Q: What is the target?

A: It is a putative quinol monooxygenase from Phyllobacteriaceae, possibly just one domain of it. The site is a largely helical surface that mixes hydrophobic side chains with many acidic ones.

Q: The binder is an antibody Fv, with heavy (HC) and light (LC) chains each numbered sequentially.

The target sequence is: MTSTVGWFIQAEIRSGKLDALKDLISEMCARSRDNEPGTIAYEWLISADGTTGHLHERYADSDAALTHLASFGENFAERFMPLVGALNMSVYGSPSEALSRELADMEPVYFEKVDGFAR

The starting binder is: VH: QVQLQQSGPGLVKPSQTLSLTCGISGDSITEPLVFWNWLRQSPSRGLEWLGRTLPSSGVANDYAVSMKSRITINPDTSRNQFSLQLNSVTPEDTAVYYCARLDIGFFGVPKPRMDVWGRGTLVTVSS VL: QSVLTQPPSASGTPGQRVTISCSGSSSNIGSFSVNWYQQVPGKPPKLLIYYSDKRPSGVSDRFSGSKSGTSASLAISGLQSEDEADYYCEALDKSLDARVFGGGTKLTVL

Structure prediction before any mutation:
Amino acid sequence: MTSTVGWFIQAEIRSGKLDALKDLISEMCARSRDNEPGTIAYEWLISADGTTGHLHERYADSDAALTHLASFGENFAERFMPLVGALNMSVYGSPSEALSRELADMEPVYFEKVDGFAR
Amino acid sequence: QVQLQQSGPGLVKPSQTLSLTCGISGDSITEPLVFWNWLRQSPSRGLEWLGRTLPSSGVANDYAVSMKSRITINPDTSRNQFSLQLNSVTPEDTAVYYCARLDIGFFGVPKPRMDVWGRGTLVTVSS
Amino acid sequence: QSVLTQPPSASGTPGQRVTISCSGSSSNIGSFSVNWYQQVPGKPPKLLIYYSDKRPSGVSDRFSGSKSGTSASLAISGLQSEDEADYYCEALDKSLDARVFGGGTKLTVL
Repeated sequence: MTSTVGWFIQAEIRSGKLDALKDLISEMCARSRDNEPGTIAYEWLISADGTTGHLHERYADSDAALTHLASFGENFAERFMPLVGALNMSVYGSPSEALSRELADMEPVYFEKVDGFAR
Repeated sequence: QVQLQQSGPGLVKPSQTLSLTCGISGDSITEPLVFWNWLRQSPSRGLEWLGRTLPSSGVANDYAVSMKSRITINPDTSRNQFSLQLNSVTPEDTAVYYCARLDIGFFGVPKPRMDVWGRGTLVTVSS
Repeated sequence: QSVLTQPPSASGTPGQRVTISCSGSSSNIGSFSVNWYQQVPGKPPKLLIYYSDKRPSGVSDRFSGSKSGTSASLAISGLQSEDEADYYCEALDKSLDARVFGGGTKLTVL
């Protein structure tokens, strides 16, 4: 039974906030890279016109995802939320009940894994 | 209702180790996204955060920089408690020590921060 | 010295409105929300305000919080004798990688 989980978030970037968001992204990436071995992928992408952000995340299991959420909530959420408008979330894999409970307020769309690989 | 029960000796000699325990009722020490903290309060320095543990896998304890060389926080999941050890104490470590629960919020719904505290334990460091 | 600066005392008469300030820097209040605690002598701190302006269940709406720039304020309206206590502000500090507190404000109700 696979335990990996991941998600995609699309974020509207508020007018005039792109540079601040890029600075915060650098800080978030560094903290996760240095402290979260169970965060397998953490990739931020910005549209050419600077109005939309995409975030792709993958975790070794639901506990690794919860570890990341704790760090994000403790260190970044209050600086992040004023920089963005609408957020939309798609969740991949088989999240645990505890993880699903923490994600529920985002009203994500859930997708089960059919097949695939990553190196 | 979550409650925290502190225990430990109130007198410690200089250069020895201060050791306190915080028992948890009404919640599990392994609750995801809940940090378990130690703090202290003295007339000269006021309230100080000392550190916290999240006993879920993959998260290291975090300690105040000034305390890192002397402090250890140990969760004990089988007894649903967590402890504080502070080595090489001096009279400057005399304080009321508190444990506290911190529930971390995620997107959209902020949660109360440190809303549950132990009653406090006065620890005096004296010869 | 406390990382966050509060006046050491404040006072008011019953029914008045009192504000307590909390001054910080870009590494703490400028970056993170502010929490406020009430402490009656002999008791642990009690959370009054979190995320700068939100009240936990059971806390009177006479208490309110706000934040602007690197400063925060706790306001107590309709002052009552049981509001006499010490009040502390708190925030995360990204330079110290720690939660930091103000020195406290002793509120006297005259």

How do they meet?

A: HC loops cover hydrophobic target residues such as L66, L69 and F72, HC R52 pairs with target E74, and the LC lies against target E78 and R79. All structures and binding outcomes here are computed predictions, not measurements.

Q: The first round swaps P to Y at position 32 and S to N at position 57, both in HC. What happens?

A: Predicted affinity decreases. In the starting design, HC P32 in CDR-H1 rests against target L66, and HC S57 in CDR-H2 grazes target T67. The variant has no reliable modelled placement, so its contacts cannot explain the loss. Neither swap is kept.

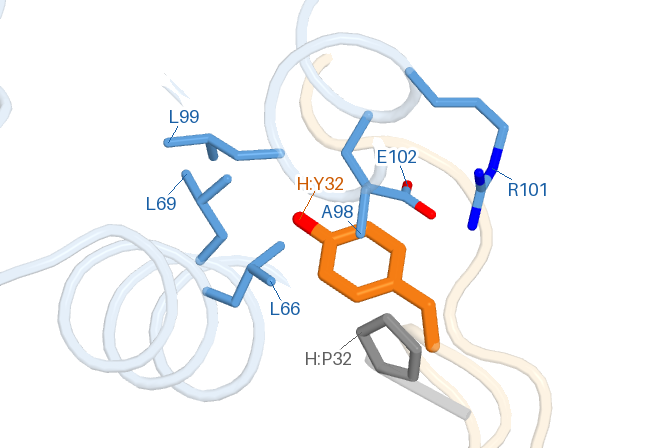
HC P to Y at position 32 is overlaid on the earlier pose near target L66 and E102, with the old side chain gray, the new one orange and target residues blue. The close-ups each come from a single predicted structure, whose polar contacts are dashed; only those that persist from model to model count as bonds in the text.

Q: And P to I at HC position 32, alone?

A: Predicted binding is reduced, again without a trustworthy pose. Isoleucine is hydrophobic too, so proline's compact ring or backbone restraint may be what suits the spot beside target L66.

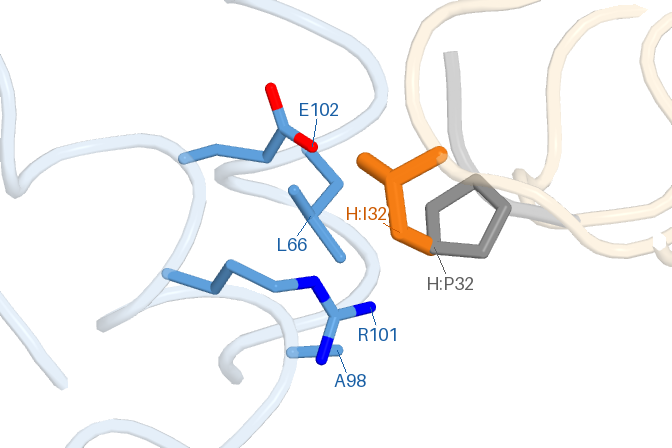
HC P to I at position 32 is shown near target L66, A98, R101 and E102.

Q: What about R to K at LC position 99?

A: The calculation disfavors it. LC R99 in CDR-L3 only brushes target E74, and the variant's pose is uncertain. Lysine keeps the charge, so arginine's reach or broader hydrogen-bonding group may matter.

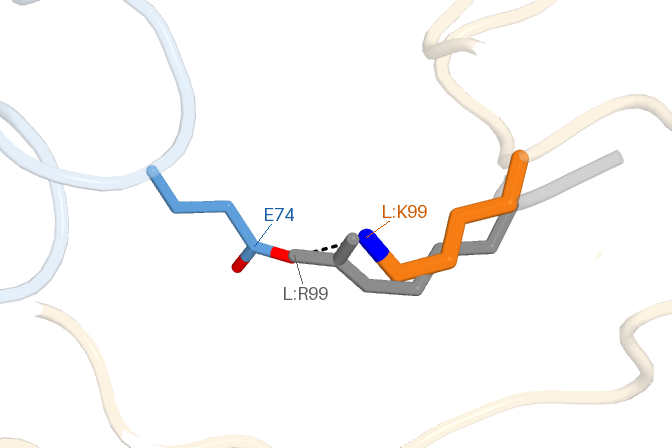
LC R to K at position 99 is shown with target E74.

Q: How does P to N at HC position 112 fare?

A: Predicted affinity rises. The proline in CDR-H3 has no lasting target contact, whereas asparagine hydrogen-bonds to target E78, and HC F107 gains contact with target I9. An amide donor plausibly suits this acidic patch. This becomes the best design so far.

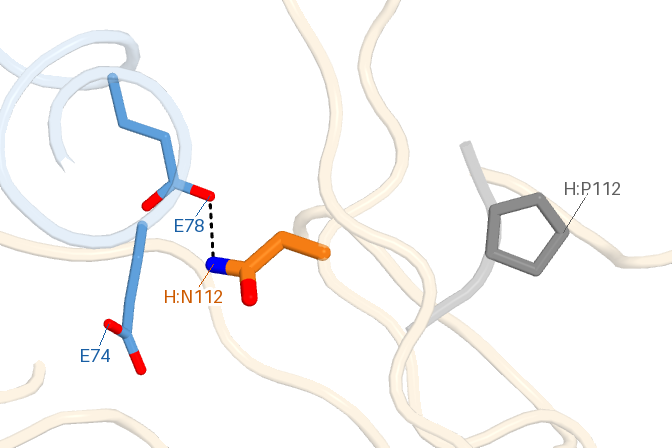
HC P to N at position 112 is shown by target E74 and E78, with the old binder overlaid on the new pose.

Q: What comes of L to G at position 33 and P to V at position 55, both in HC?

A: The pair comes out far behind in the prediction and is dropped. HC L33 nestles against target L69, A70 and E102, while HC P55 has no stable contact. No dependable pose emerges. Losing the leucine's packing is a likely cause, though the swaps are not separated.

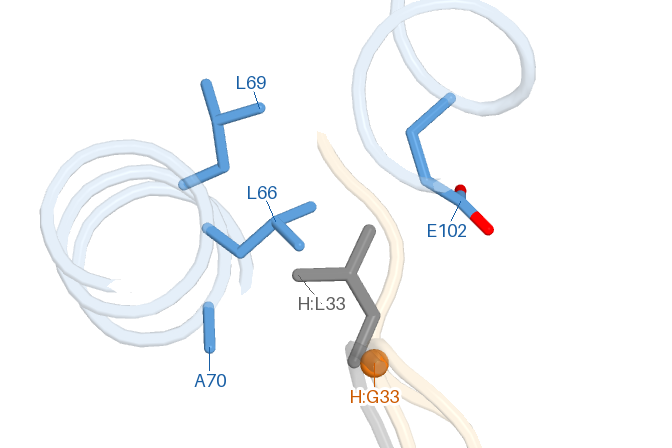
HC L to G at position 33 is overlaid on the earlier pose beside target L66, L69, A70 and E102.

Q: And S to D at LC position 33?

A: Predicted affinity falls sharply. LC S33 in CDR-L1 hydrogen-bonds to target E78. The variant cannot be placed with confidence, but aspartate would put a negative charge beside that glutamate, making repulsion a reasonable inference.

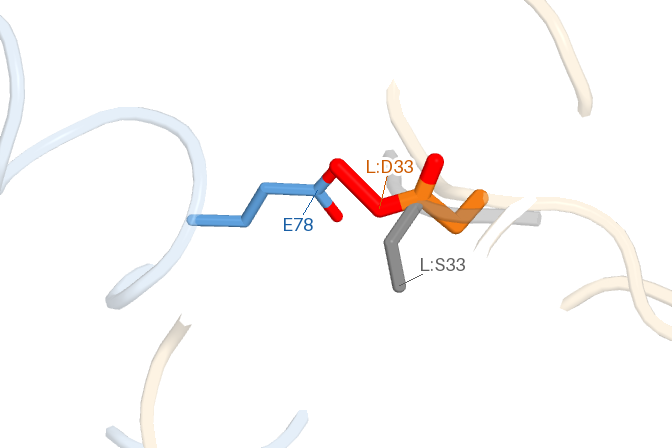
LC S to D at position 33 is shown with target E78.

Q: What do S to L at position 56 and V to K at position 109 do in HC?

A: Predicted binding is greatly improved. HC S56 has no settled contact, but leucine lies against target D63 and L66, plausibly extending the hydrophobic interface. HC V109 touches target D105, while the lysine finds no steady partner, though its charge may suit the acidic surface. Nearby contacts shift too, with HC N112 bonding to the backbone of target G73. Both swaps carry forward and share the credit.

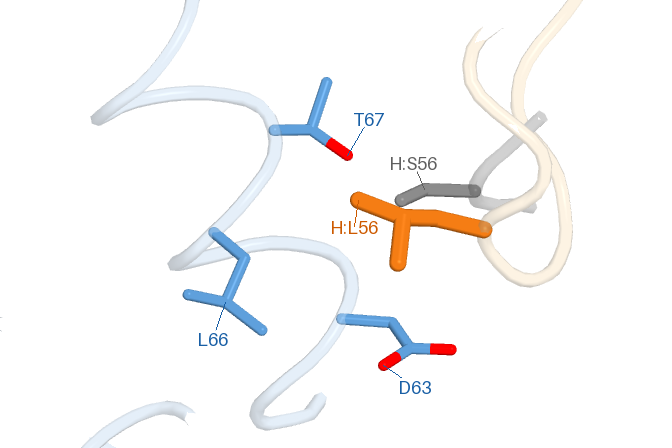
HC S to L at position 56 is shown with target D63, L66 and T67.

Q: How about F to N at position 32 and S to V at position 33, both in LC?

A: Predicted affinity increases, and both join the best design so far. LC F32 leans on target N75, whereas asparagine only skims that area. Valine trades the serine's backbone hydrogen bond to target E78 for packing against it. Meanwhile LC Y51 bonds to the backbone of target E78, HC N112 switches to that of target E74, and HC F107 reaches target M81. The gain may lie in this resettling.

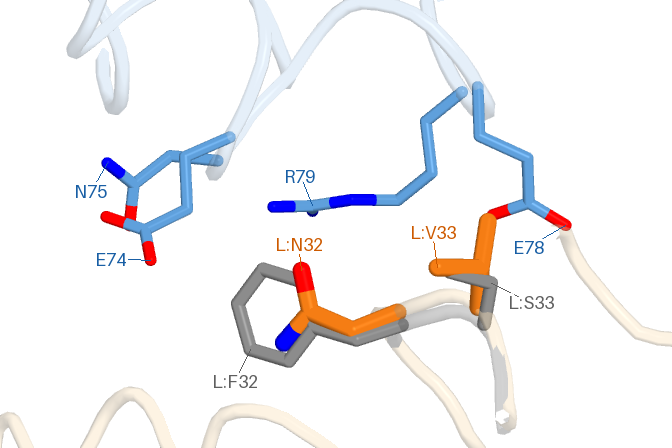
LC F to N at position 32 and S to V at position 33 are shown with target E74, N75, E78 and R79.

Q: What follows from L to I at position 102 and F to W at position 107 in HC?

A: The calculation strongly disfavors them. HC F107 sits among target F72, M81, L87 and M106. Tryptophan keeps F72 but exchanges the rest for target I9 and F80, suggesting that the larger ring fits this hydrophobic cluster differently. The isoleucine also loses the leucine's faint contact with target E74. Neither stays.

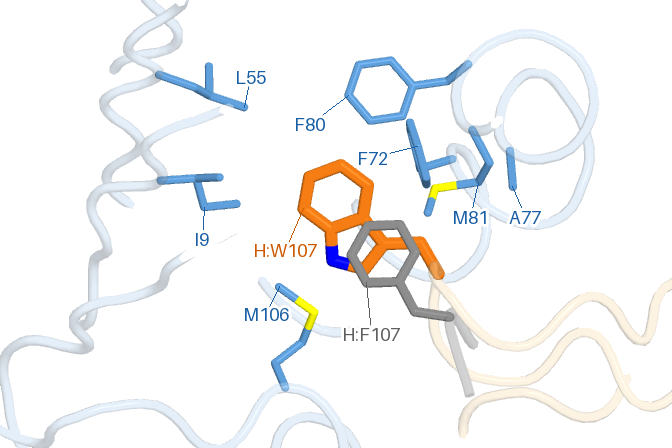
HC F to W at position 107 is shown among target I9, F72, F80, M81 and M106.

Q: And I to N at HC position 104, with K to H at LC position 94?

A: Predicted binding is much reduced, so both are discarded. HC I104 lies along target A70, G73 and E74, and asparagine replaces the A70 packing with a backbone hydrogen bond. Histidine touches target R79 and eases the like-charge pairing of LC K94 with it, but gives up a salt bridge to target E27. Either trade could be costly.

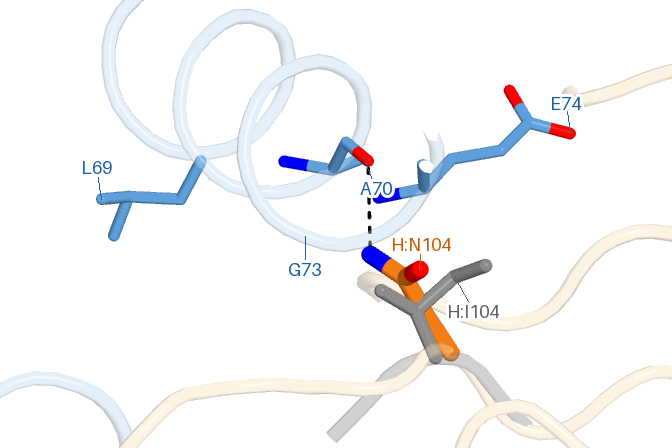
HC I to N at position 104 is shown with target L69, A70, G73 and E74.

Q: What about L to E at position 33 and L to I at position 102 in HC?

A: Predicted affinity drops steeply, and the pose is unresolved. Glutamate would bring charge into the leucine's hydrophobic seat on target L66, L69 and A70, next to acidic target E102. That seems unfavorable, but the swap at HC 102, near target E74, could contribute as well.

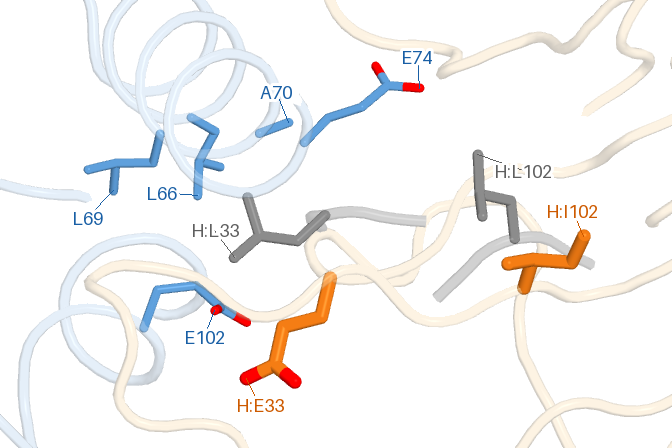
HC L to E at position 33 and L to I at position 102 are shown with target L66, L69, A70, E74 and E102.

Q: How do E to S at position 31 and I to L at position 104 fare in HC?

A: They come out well behind in the prediction. Serine removes the like-charge pairing of HC E31 with target E102 but gains no contact. Leucine keeps target A70 and E74 yet loses G73, and HC F107 loses target M81. Isoleucine's shape may fit this helix better, though the pairing leaves that unproven.

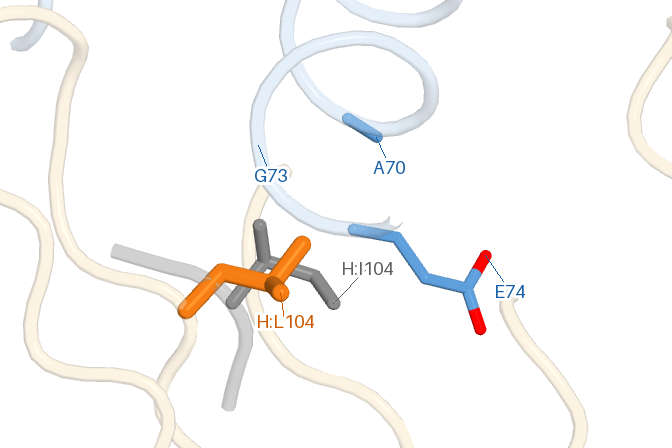
HC I to L at position 104 is shown with target A70, G73 and E74.

Q: And L to F at position 33 with F to M at position 106, in HC?

A: Predicted affinity decreases markedly. HC L33 and HC F106 both touch target L69 in the best design so far, and the variant yields no credible pose. Both replacements are hydrophobic, which hints that shape matters here too.

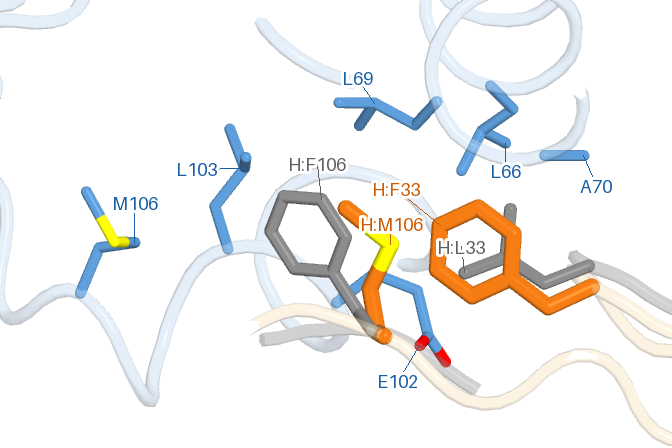
HC L to F at position 33 and F to M at position 106 are shown with target L66, L69, E102 and M106.

Q: What happens with L to S at position 56 and S to G at position 57 in HC?

A: This pair is heavily disfavored by the calculation. Serine scarcely reaches target D63 and L66, where the leucine sits snugly. HC S57 contacts target D63 and forms a backbone hydrogen bond with it, whereas glycine bonds to target T67 instead. Thinner CDR-H2 packing is a plausible cause.

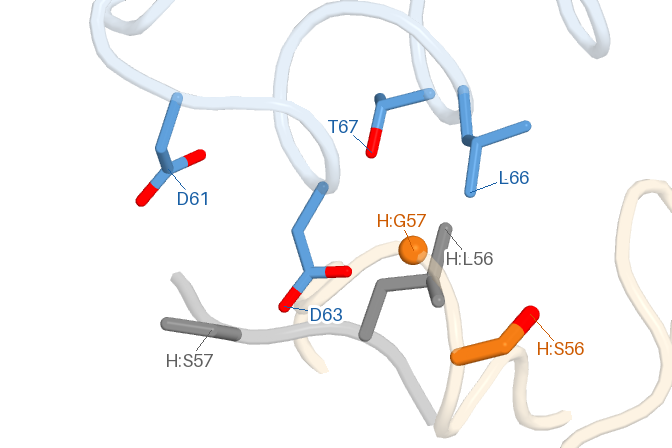
HC L to S at position 56 and S to G at position 57 are shown with target D63, L66 and T67.

Q: What does F to Y at HC position 35 do?

A: Predicted binding is improved, and the swap is kept. Both rings rest against target A70, and the added hydroxyl shows no new bond, so the contacts leave the gain unexplained.

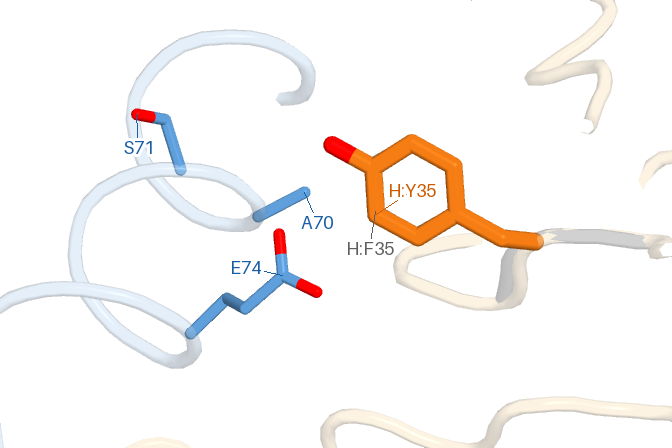
HC F to Y at position 35 is shown with target A70, S71 and E74.

Q: Which design is best overall?

A: That one, with predicted affinity far above the start and a confidently modelled interface. It carries HC Y35, L56, K109 and N112, plus LC N32 and V33.

Its sequence is: VH: QVQLQQSGPGLVKPSQTLSLTCGISGDSITEPLVYWNWLRQSPSRGLEWLGRTLPLSGVANDYAVSMKSRITINPDTSRNQFSLQLNSVTPEDTAVYYCARLDIGFFGKPKNRMDVWGRGTLVTVSS VL: QSVLTQPPSASGTPGQRVTISCSGSSSNIGSNVVNWYQQVPGKPPKLLIYYSDKRPSGVSDRFSGSKSGTSASLAISGLQSEDEADYYCEALDKSLDARVFGGGTKLTVL

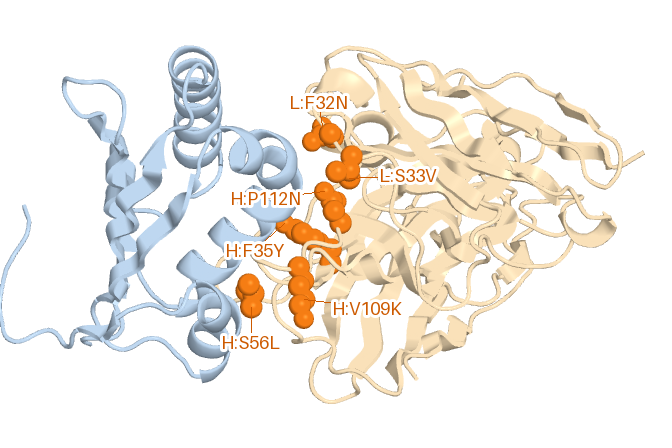
The final complex shows the target in pale blue, the binder in pale orange and the changed side chains as orange spheres.

Q: What does this target want from a binder?

A: The predictions favor well-fitted hydrophobic side chains: HC P32, L33 and L56 around target L66, HC Y35 on target A70, HC I104 along target G73, and HC F107 among target F72, M81, L87 and M106. Several of these preferences rest on paired swaps.

They also favor complementary polar partners: HC R52, HC N112 and LC R99 at target E74, LC K94 at target E27, and LC D97 at target R31. Beside target E78, LC position 33 accommodates a small neutral residue.

They disfavor an acid at that position, larger replacements for HC P32, and variants that strip CDR-H2 packing or reshape HC L33, I104 or F107, even conservatively.